User: What surface of pyroglutamyl-peptidase I from Cicadellidae does this nanobody cover?

Target: MAALSETQPDEELNNLVCEARNTVIVTGFGPFQNHNINASWEAVRLLPSTGIESDLNICLVTEQIPVSYNDVGTKIPKLWNSYKPLLVVHVGVSHLARKITLEQAAQKSGYDRQDIYGQTPACNECCVGSTPLIRSGLDINQLSNTINSTSETVQTCLSDDAGRYLCEYIYYTSLSIDKTRSIFVHVPPLDQPYSAQQLAEGLAAIVRCLVQQLRDPQLDKVAIS

Starting nanobody: QVQLVESGGGLVQAGGSLRLSCAASGRFIILNIVGWFRQAPGKEREIVGAINWLFKKTYYADSVRGRVTISRDYAQNTVYLQMNSLKPEDTAVYYCAAKRNGKLRISIDQKDYAYWGQGTQVTVSS

Predicted complex (target, then binder):
């Protein structure tokens, strides 16, 4: 037995993925009743063209998610399990936003608005996690400050209220899996004021900044002087 | 402590190419804004170009526009200056510099850069 070093398929896959945490998953939402085109997906769809995959030496996975509690509840845990990602970024549109809005937290309960199939989750809450409120473990304040001080096109702001619908539901789902690798980004509607390309460039800058935080956690202590 | 170390300088004939490297050490540096400067004998130090890495925005001085490219290797924490179609007037000591976090817009003013390398000599013969 000592000469035989055989790992089970699941262990071998897990070792391969865990050792090379290099996948960044970015999701956008599909259309819903009032909107044939969702700004979040249009921005995410352009993200590969920004060059972040080669620039950061990451594997970029983009996924369009239907505005559906069941689809979020099945697809998001599967993405986490399949890729063991370095970072997960969920993107949604906010018609009230005029800046890229960085969401800091998500609540477990309060999901009483029907999705595109007329459904709400059981007991109006996310079925995973037990904590009433989960805050992201990423340094989102530093992210906002960095983007705003370096950008000539897009601006960001912070929010503690993602709106208690699919955007907050998907965020809570990922935060309950790993709050240190999850963020939700609300974008304004297209051309109000940012084009899809400007939104994609902003998302790329967000990914670059967060990948830097994750690969060098000592950077969060940059005030050490 | 942040340190920048240039390499890749040397003697090259006019029309040739050279790639300068700027390696960052000190583990805590973020190279979001990196500039390349040069100083020819008897002249003031001047910007060659700079990059805002988060948005992939670049600036190049008119004297080198179209002949230089700034790029980055994330795995090696290294910034490059690729120079093509070199001319004798490109002869100078080349310095890389990085801005302190905070005010992170590209600047042509050397006083806005906090971290500097020791320089590498580039000599272009006719």
């Amino acid at each position: 037995m000592a000469a035989l070093s055989e790992t089970q398929p699941d262990e071998e896959l897990n070792n391969l993925v865990c050792e090379a945490r290099n996948t960044v998953i970015v999701t956008g939402f599909g259309p819903f009743q009032n909107h044939n085109i969702n700004a979040s997906w249009e921005a995410v769809r352009l993200l590969p063209s920004t060059g972040i995959e080669s620039d950061l030496n990451i594997c970029l996975v983009t996924e369009q998610i239907p505005v559906s509690y069941n689809d979020v509840g099945t697809k998001i845990p599967k993405l986490w399990n399949s890729y063991k990602p370095l970072l997960v970024v969920h993107v949604g549109v906010s018609h009230l936003a005029r800046k890229i809005t960085l969401e800091q937290a998500a609540q477990k309960s309060g999901y009483d608005r029907q999705d595109i199939y007329g459904q709400t989750p059981a007991c109006n809450e996310c079925c995973v996690g037990s904590t009433p409120l989960i805050r992201s473990g990423l340094d989102i304040n530093q992210l906002s400050n960095t983007i705003n001080s370096t950008s000539e096109t897009v601006q960001t702001c912070l929010s503690d209220d993602a709106g208690r619908y699919l955007c907050e539901y998907i965020y809570y789902t990922s935060l309950s899996i790993d709050k240190t690798r999850s963020i939700f980004v609300h974008v304004p509607p297209l051309d109000q004021p940012y084009s899809a390309q400007q939104l994609a460039e902003g998302l790329a800058a967000i990914v670059r900044c967060l990948v830097q935080q994750l690969r060098d956690p000592q950077l969060d202590k940059v005030a050490i002087s | 402590q942040v340190q920048l170390v240039e390499s890749g300088g040397g003697l090259v004939q006019a029309g040739g190419s050279l790639r300068l490297s700027c390696a960052a050490s000190g583990r805590f540096i973020i190279l979001n804004i990196v500039g390349w400067f040069r100083q020819a004998p008897g002249k003031e130090r001047e910007i060659v170009g700079a990059i805002n890495w988060l948005f992939k925005k670049t600036y190049y001085a008119d004297s080198v526009r179209g002949r230089v490219t700034i790029s980055r290797d994330y795995a090696q924490n290294t910034v490059y200056l690729q120079m093509n179609s070199l001319k004798p007037e490109d002869t100078a000591v080349y310095y890389c510099a990085a801005k302190r976090n905070g005010k992170l817009r590209i600047s042509i003013d050397q006083k806005d850069y906090a971290y500097w390398g020791q320089g590498t000599q580039v000599t272009v013969s006719s």

Expert: It covers a largely helical patch and neighboring loops. Binder CDR2 lies across target D55, T150, A205, R208 and C209, framework Y74 meets target L56 and Q212, and CDR3 reaches target S149 to E152. Numbering is sequential along each chain, not an antibody scheme. All structures and binding effects here are computed, not measured.

User: Taking that nanobody as the baseline, what does N32→V in CDR1 do?

Expert: Predicted binding is improved, and V32 enters the baseline. Asparagine grazes target T146 and Q212, while valine grazes T146 and T150. A nonpolar side chain may suit the threonine methyl groups, though such faint contacts explain little.

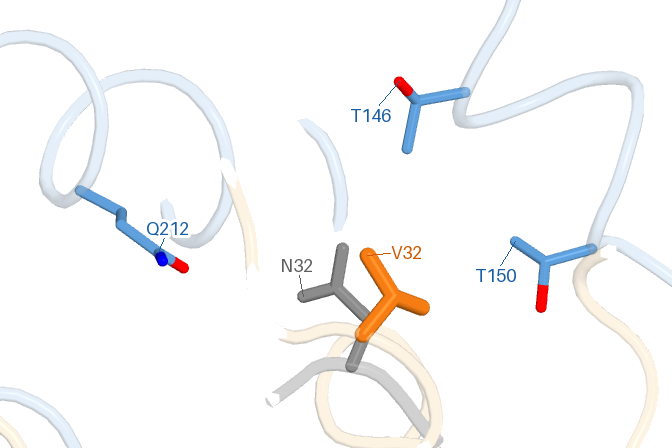
N32→V near target T146, T150 and Q212, with the old side chain gray, the new one orange and target residues blue. Here and below, any dashes link polar atoms that lie close in one sampled model; the text counts only contacts that most of the models share.

User: What about N52→L with F55→N in CDR2?

Expert: The pair is predicted to be severely damaging, so the baseline stays. N52 hydrogen-bonds to target T150, and F55 rests against target T150, S151 and A205. The variant cannot be placed reliably, and losing either the polar link or the ring could be responsible.

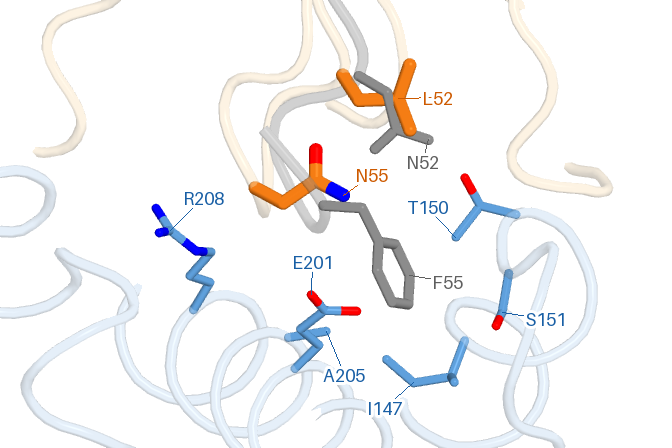
N52→L and F55→N laid onto the earlier pose, near target T150, S151 and A205.

User: And I29→M with V32→L in CDR1?

Expert: Predicted binding is essentially unchanged, and neither is kept. Residue 29 trades target Q142 and L219 for Q212, while L32 sits more firmly against target T150. Both positions stay nonpolar, which may explain the tolerance.

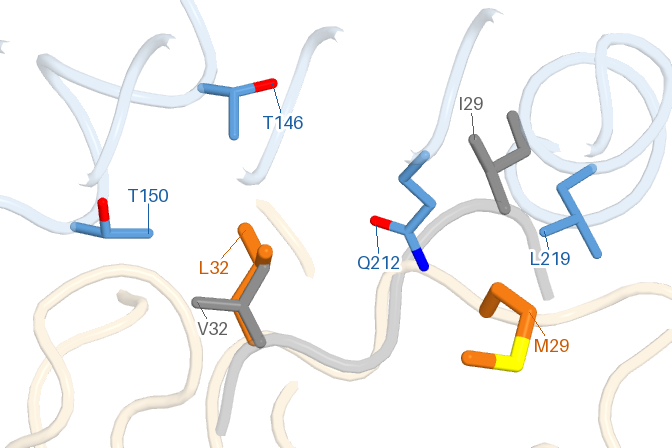
I29→M and V32→L near target T150, Q212 and L219, with the old binder laid onto the new pose.

User: How do F28→T and I30→L in CDR1 fare?

Expert: They outperform the baseline in silico and are both adopted. F28 only brushes target D216 and L219, whereas T28 hydrogen-bonds through its backbone to target Q212. Residue 30 eases away from Q212 as binder I29 settles against it. The loop may fit better, but neither replacement can be credited alone.

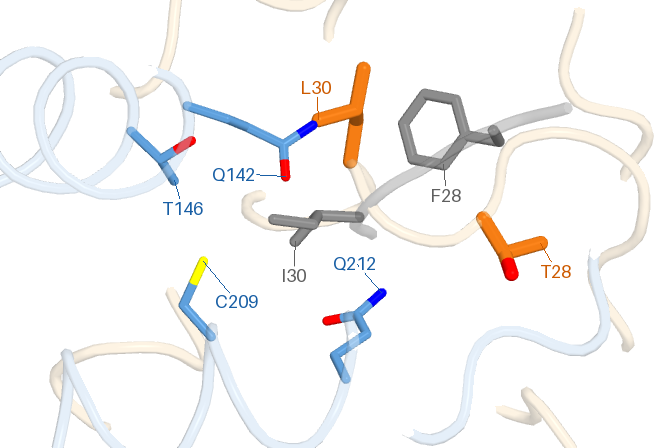
F28→T and I30→L near target Q142, T146, C209 and Q212.

User: What happens with R27→H in CDR1 and K56→N in CDR2?

Expert: These are predicted to be tolerated, without displacing the baseline. Residue 27 loses a faint touch on target Q218. K56 forms a salt bridge with target D55 but also lies against the like-charged R208, and N56 merely skims both. Lost attraction and relieved repulsion may cancel.

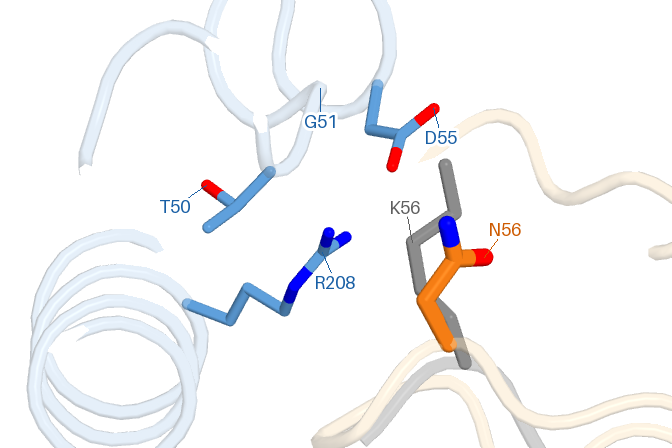
K56→N near target T50, D55 and R208.

User: What does I33→Y in CDR1 do?

Expert: It underperforms in silico and is dropped. Isoleucine lightly touches target T150, but tyrosine finds no stable partner. Binder N52 loses its hydrogen bond to T150, and binder T28 and I29 lose target Q212, although L30 gains it. The bulky ring may unsettle the neighboring loops.

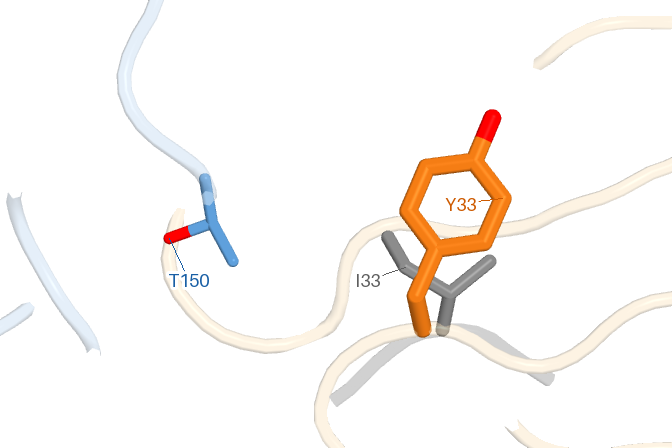
I33→Y beside target T150.

User: Suppose I29→N in CDR1 accompanies N52→L in CDR2?

Expert: Predicted binding is sharply reduced, and the baseline holds. I29 lies against target Q212 and Q213, and N52 bonds to target T150, but the variant has no dependable pose. Round two shares N52→L and this result, which casts suspicion on leucine without isolating it.

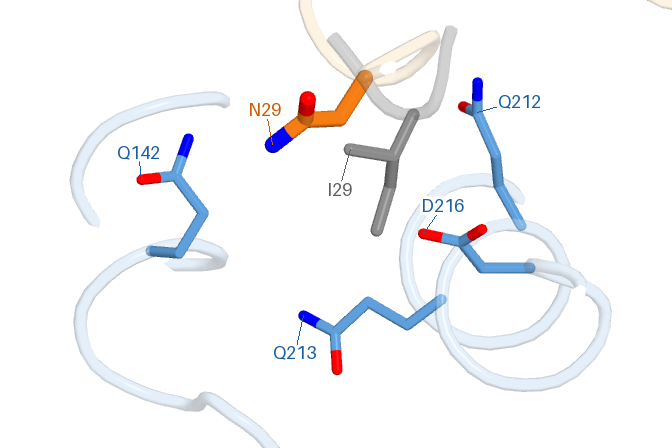
I29→N near target Q212, Q213 and D216.

User: How about L31→V in CDR1 with F55→D in CDR2?

Expert: The pair underperforms heavily in silico and is discarded. L31 has no lasting target contact, whereas F55 nestles among target T150, S151, V154 and A205. No reliable pose emerges. Putting a charge into that partly nonpolar site, near target E201, is the likelier cause.

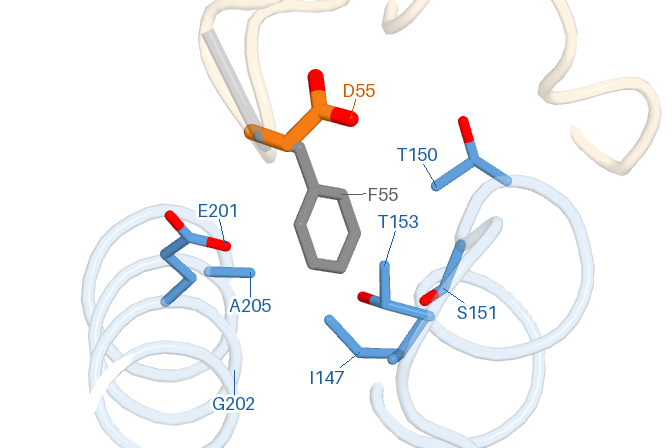
F55→D laid onto the earlier pose, near target T150, S151, E201 and A205.

User: What about L104→I in CDR3?

Expert: That replacement is predicted to be damaging, so leucine stays. L104 leans on target S149 and T150, with a backbone hydrogen bond to T150. Isoleucine instead bonds backbone to backbone with S149, and binder N52 and F55 lose their T150 contacts. Branching close to the backbone may constrain the loop awkwardly.

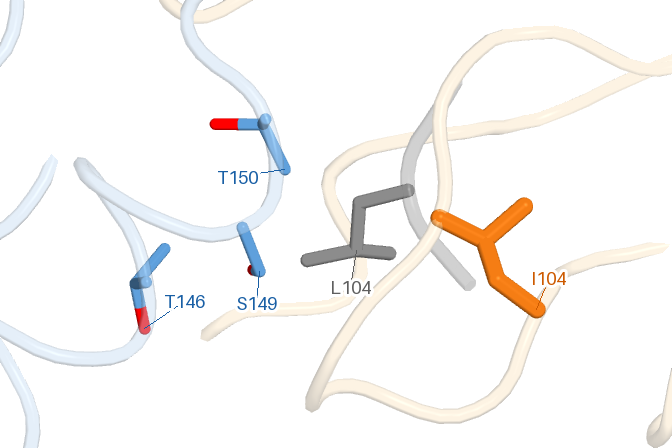
L104→I near target T146, S149 and T150.

User: And W53→R in CDR2?

Expert: Predicted binding is greatly reduced, and W53 remains. Tryptophan only skims target R208 and Q212 in this baseline, yet arginine leaves no trustworthy pose. Those contacts do not explain the loss, though repulsion from R208 or loss of the ring's support for the loop might.

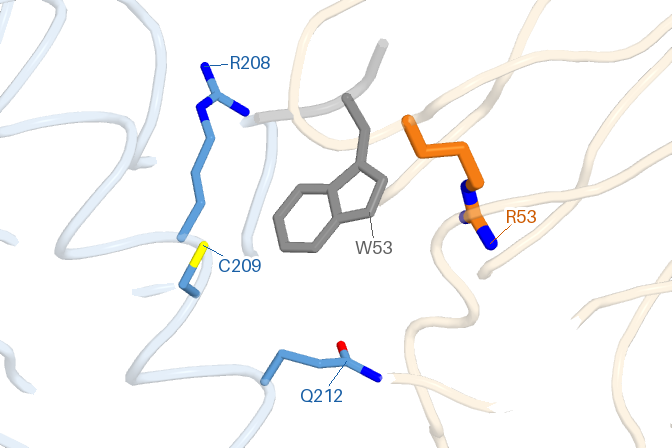
W53→R near target R208, C209 and Q212.

User: What comes of I29→S in CDR1 with L104→G in CDR3?

Expert: Together they are predicted to be strongly advantageous, and both join the baseline. Serine keeps isoleucine's contact with target Q212, gives up Q213, and adds side-chain and backbone hydrogen bonds to target D216, a natural partner for a hydroxyl. Glycine largely withdraws from target S149 and T150.

Binder I33 now meets target T150, L54 meets target A205, and N101 bonds to target T146, while binder N52 and F55 lose their T150 contacts. Smaller side chains may let the loops reseat, but their separate contributions are unknown.

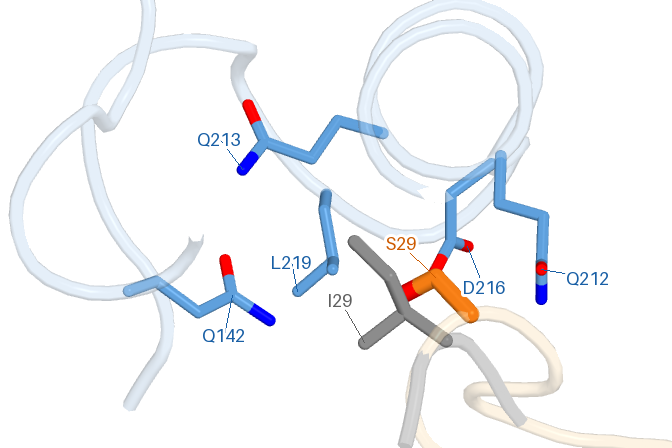
I29→S near target Q212, Q213 and D216.

User: How does I33→L in CDR1 compare?

Expert: It underperforms in silico, so isoleucine stays. Both side chains touch target T150, but binder R105 loses that contact as G104 gains a backbone bond to target S149. With tyrosine also unfavorable, precise shape seems to matter here.

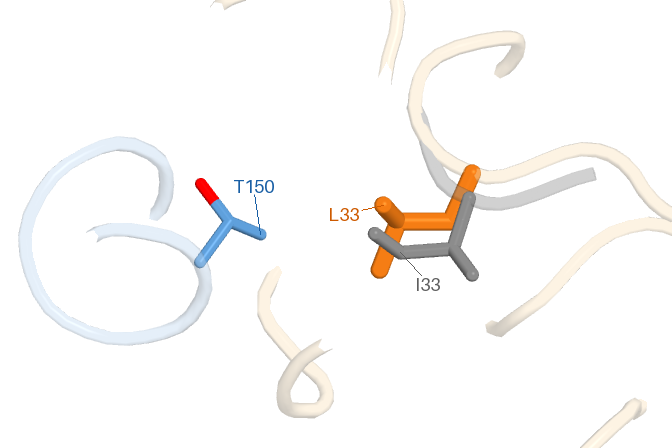
I33→L beside target T150.

User: What about R105→K in CDR3?

Expert: Predicted binding is about the same, and the baseline keeps arginine. Either residue lies along target T150 and E152, so a long, positive side chain may be enough beside that glutamate.

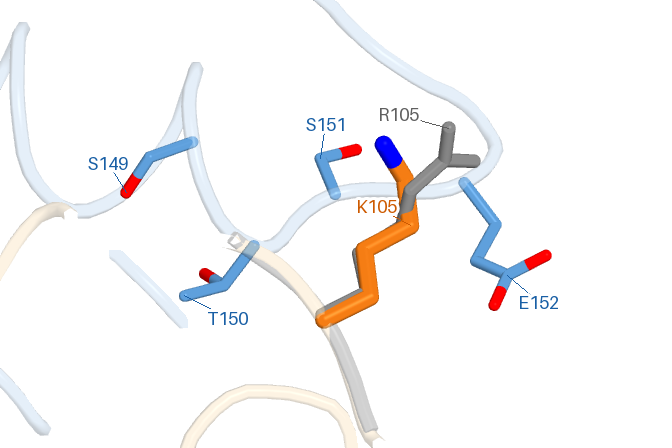
R105→K near target T150 and E152.

User: And K56→N in CDR2 with G102→Y in CDR3?

Expert: This combination is predicted to be very damaging and is set aside. The salt bridge to target D55 disappears, and binder W53 shifts from D55 to target Q212. Where glycine grazes target S149, tyrosine bonds to it through the backbone and presses against N145 and T146. K56→N is tolerated in round five, so tyrosine is suspect despite its added contacts, although the baseline and accompanying replacement differ.

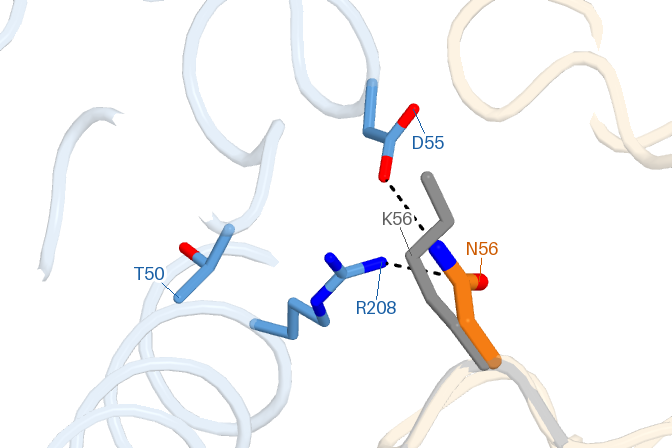
K56→N near target T50, D55 and R208.

User: What does V32→T in CDR1 do?

Expert: Predicted binding is reduced, so valine is retained. Threonine still touches target T150, but binder I33 no longer does. Since the shapes are similar, polarity is the likely cost, consistent with the results for asparagine and leucine.

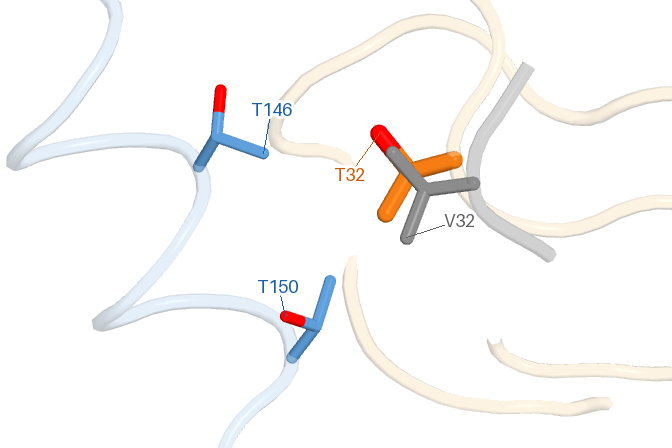
V32→T near target T146 and T150.

User: How do L30→N and L31→Q in CDR1 fare?

Expert: They underperform in silico and are not kept. The leucines only brush target Q142 and Q212, respectively. N30 grazes both, and Q31 has no steady partner. Despite gains in the other loops, binder S29 loses target Q212 and its hydrogen bonds to D216, suggesting that one or both leucines help position it.

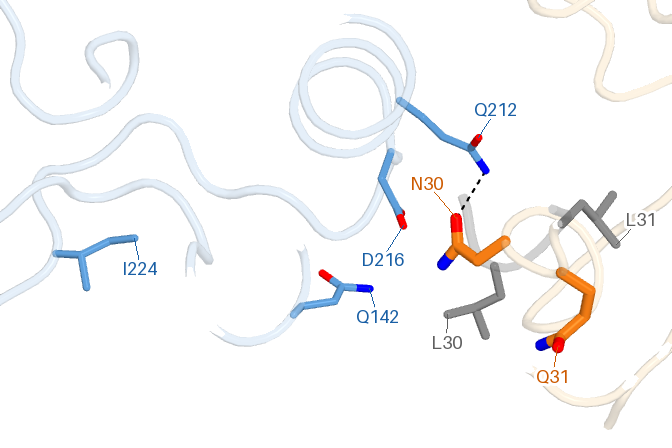
L30→N and L31→Q near target Q142, Q212 and D216.

User: What about L54→V in CDR2?

Expert: It is predicted to be tolerated, and the baseline stands. Valine preserves leucine's contacts with target A205 and C209, while a backbone hydrogen bond replaces the packing against R208. Either aliphatic side chain appears to suit this patch.

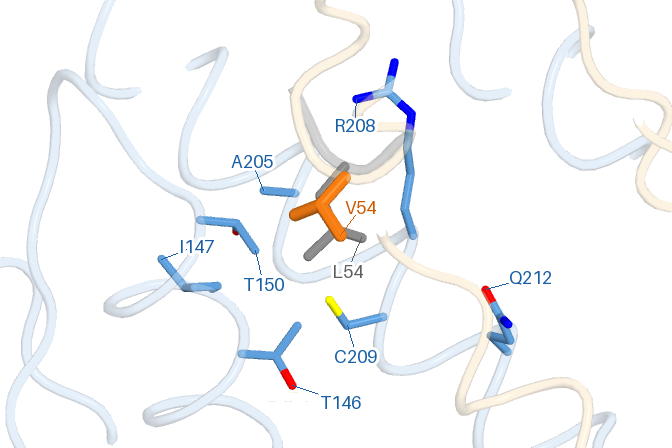
L54→V near target A205, R208 and C209.

User: Which design comes out best, and what does this target want?

Expert: The round eleven design leads, carrying F28→T, I29→S, I30→L, N32→V and L104→G. It far outperforms the start in silico, with a confidently modelled interface.

Final nanobody: QVQLVESGGGLVQAGGSLRLSCAASGRTSLLVIVGWFRQAPGKEREIVGAINWLFKKTYYADSVRGRVTISRDYAQNTVYLQMNSLKPEDTAVYYCAAKRNGKGRISIDQKDYAYWGQGTQVTVSS

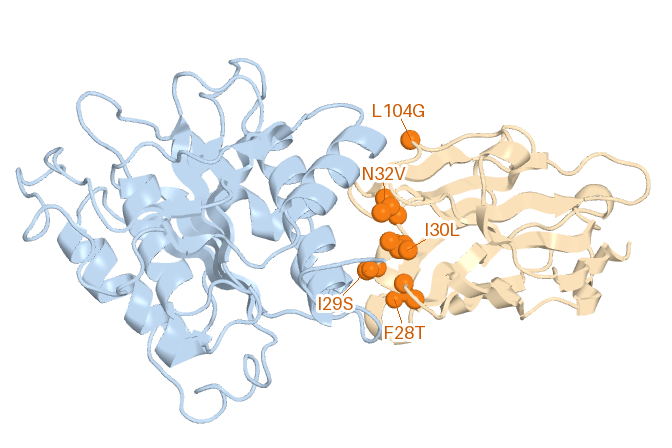
The whole final complex, with the target pale blue, the binder pale orange and side chains that differ from the start as orange spheres.

The predictions favor a nonpolar center in the binder: valine or leucine at 32 and isoleucine at 33 against target T150, leucine or valine at 54 over target A205 and C209, and F55 among target I147, V154 and A205. They also favor keeping binder W53, which in the final model touches target D55 and bonds to Q212, and N52, which again bonds to the target T150 backbone. The evidence for N52 and F55 comes only from paired replacements.

Around that center, they favor binder S29 bonding to target D216, together with glycine at 104, and either arginine or lysine at 105 beside target E152. Binder Y74 and N101 also contact the target but are untested. The predictions argue against polar residues at binder position 32 or at 30 and 31 together, leucine or tyrosine at 33, arginine at 53, isoleucine at 104 and, less certainly, leucine at 52, small polar or acidic residues at 55 and a bulky ring at 102.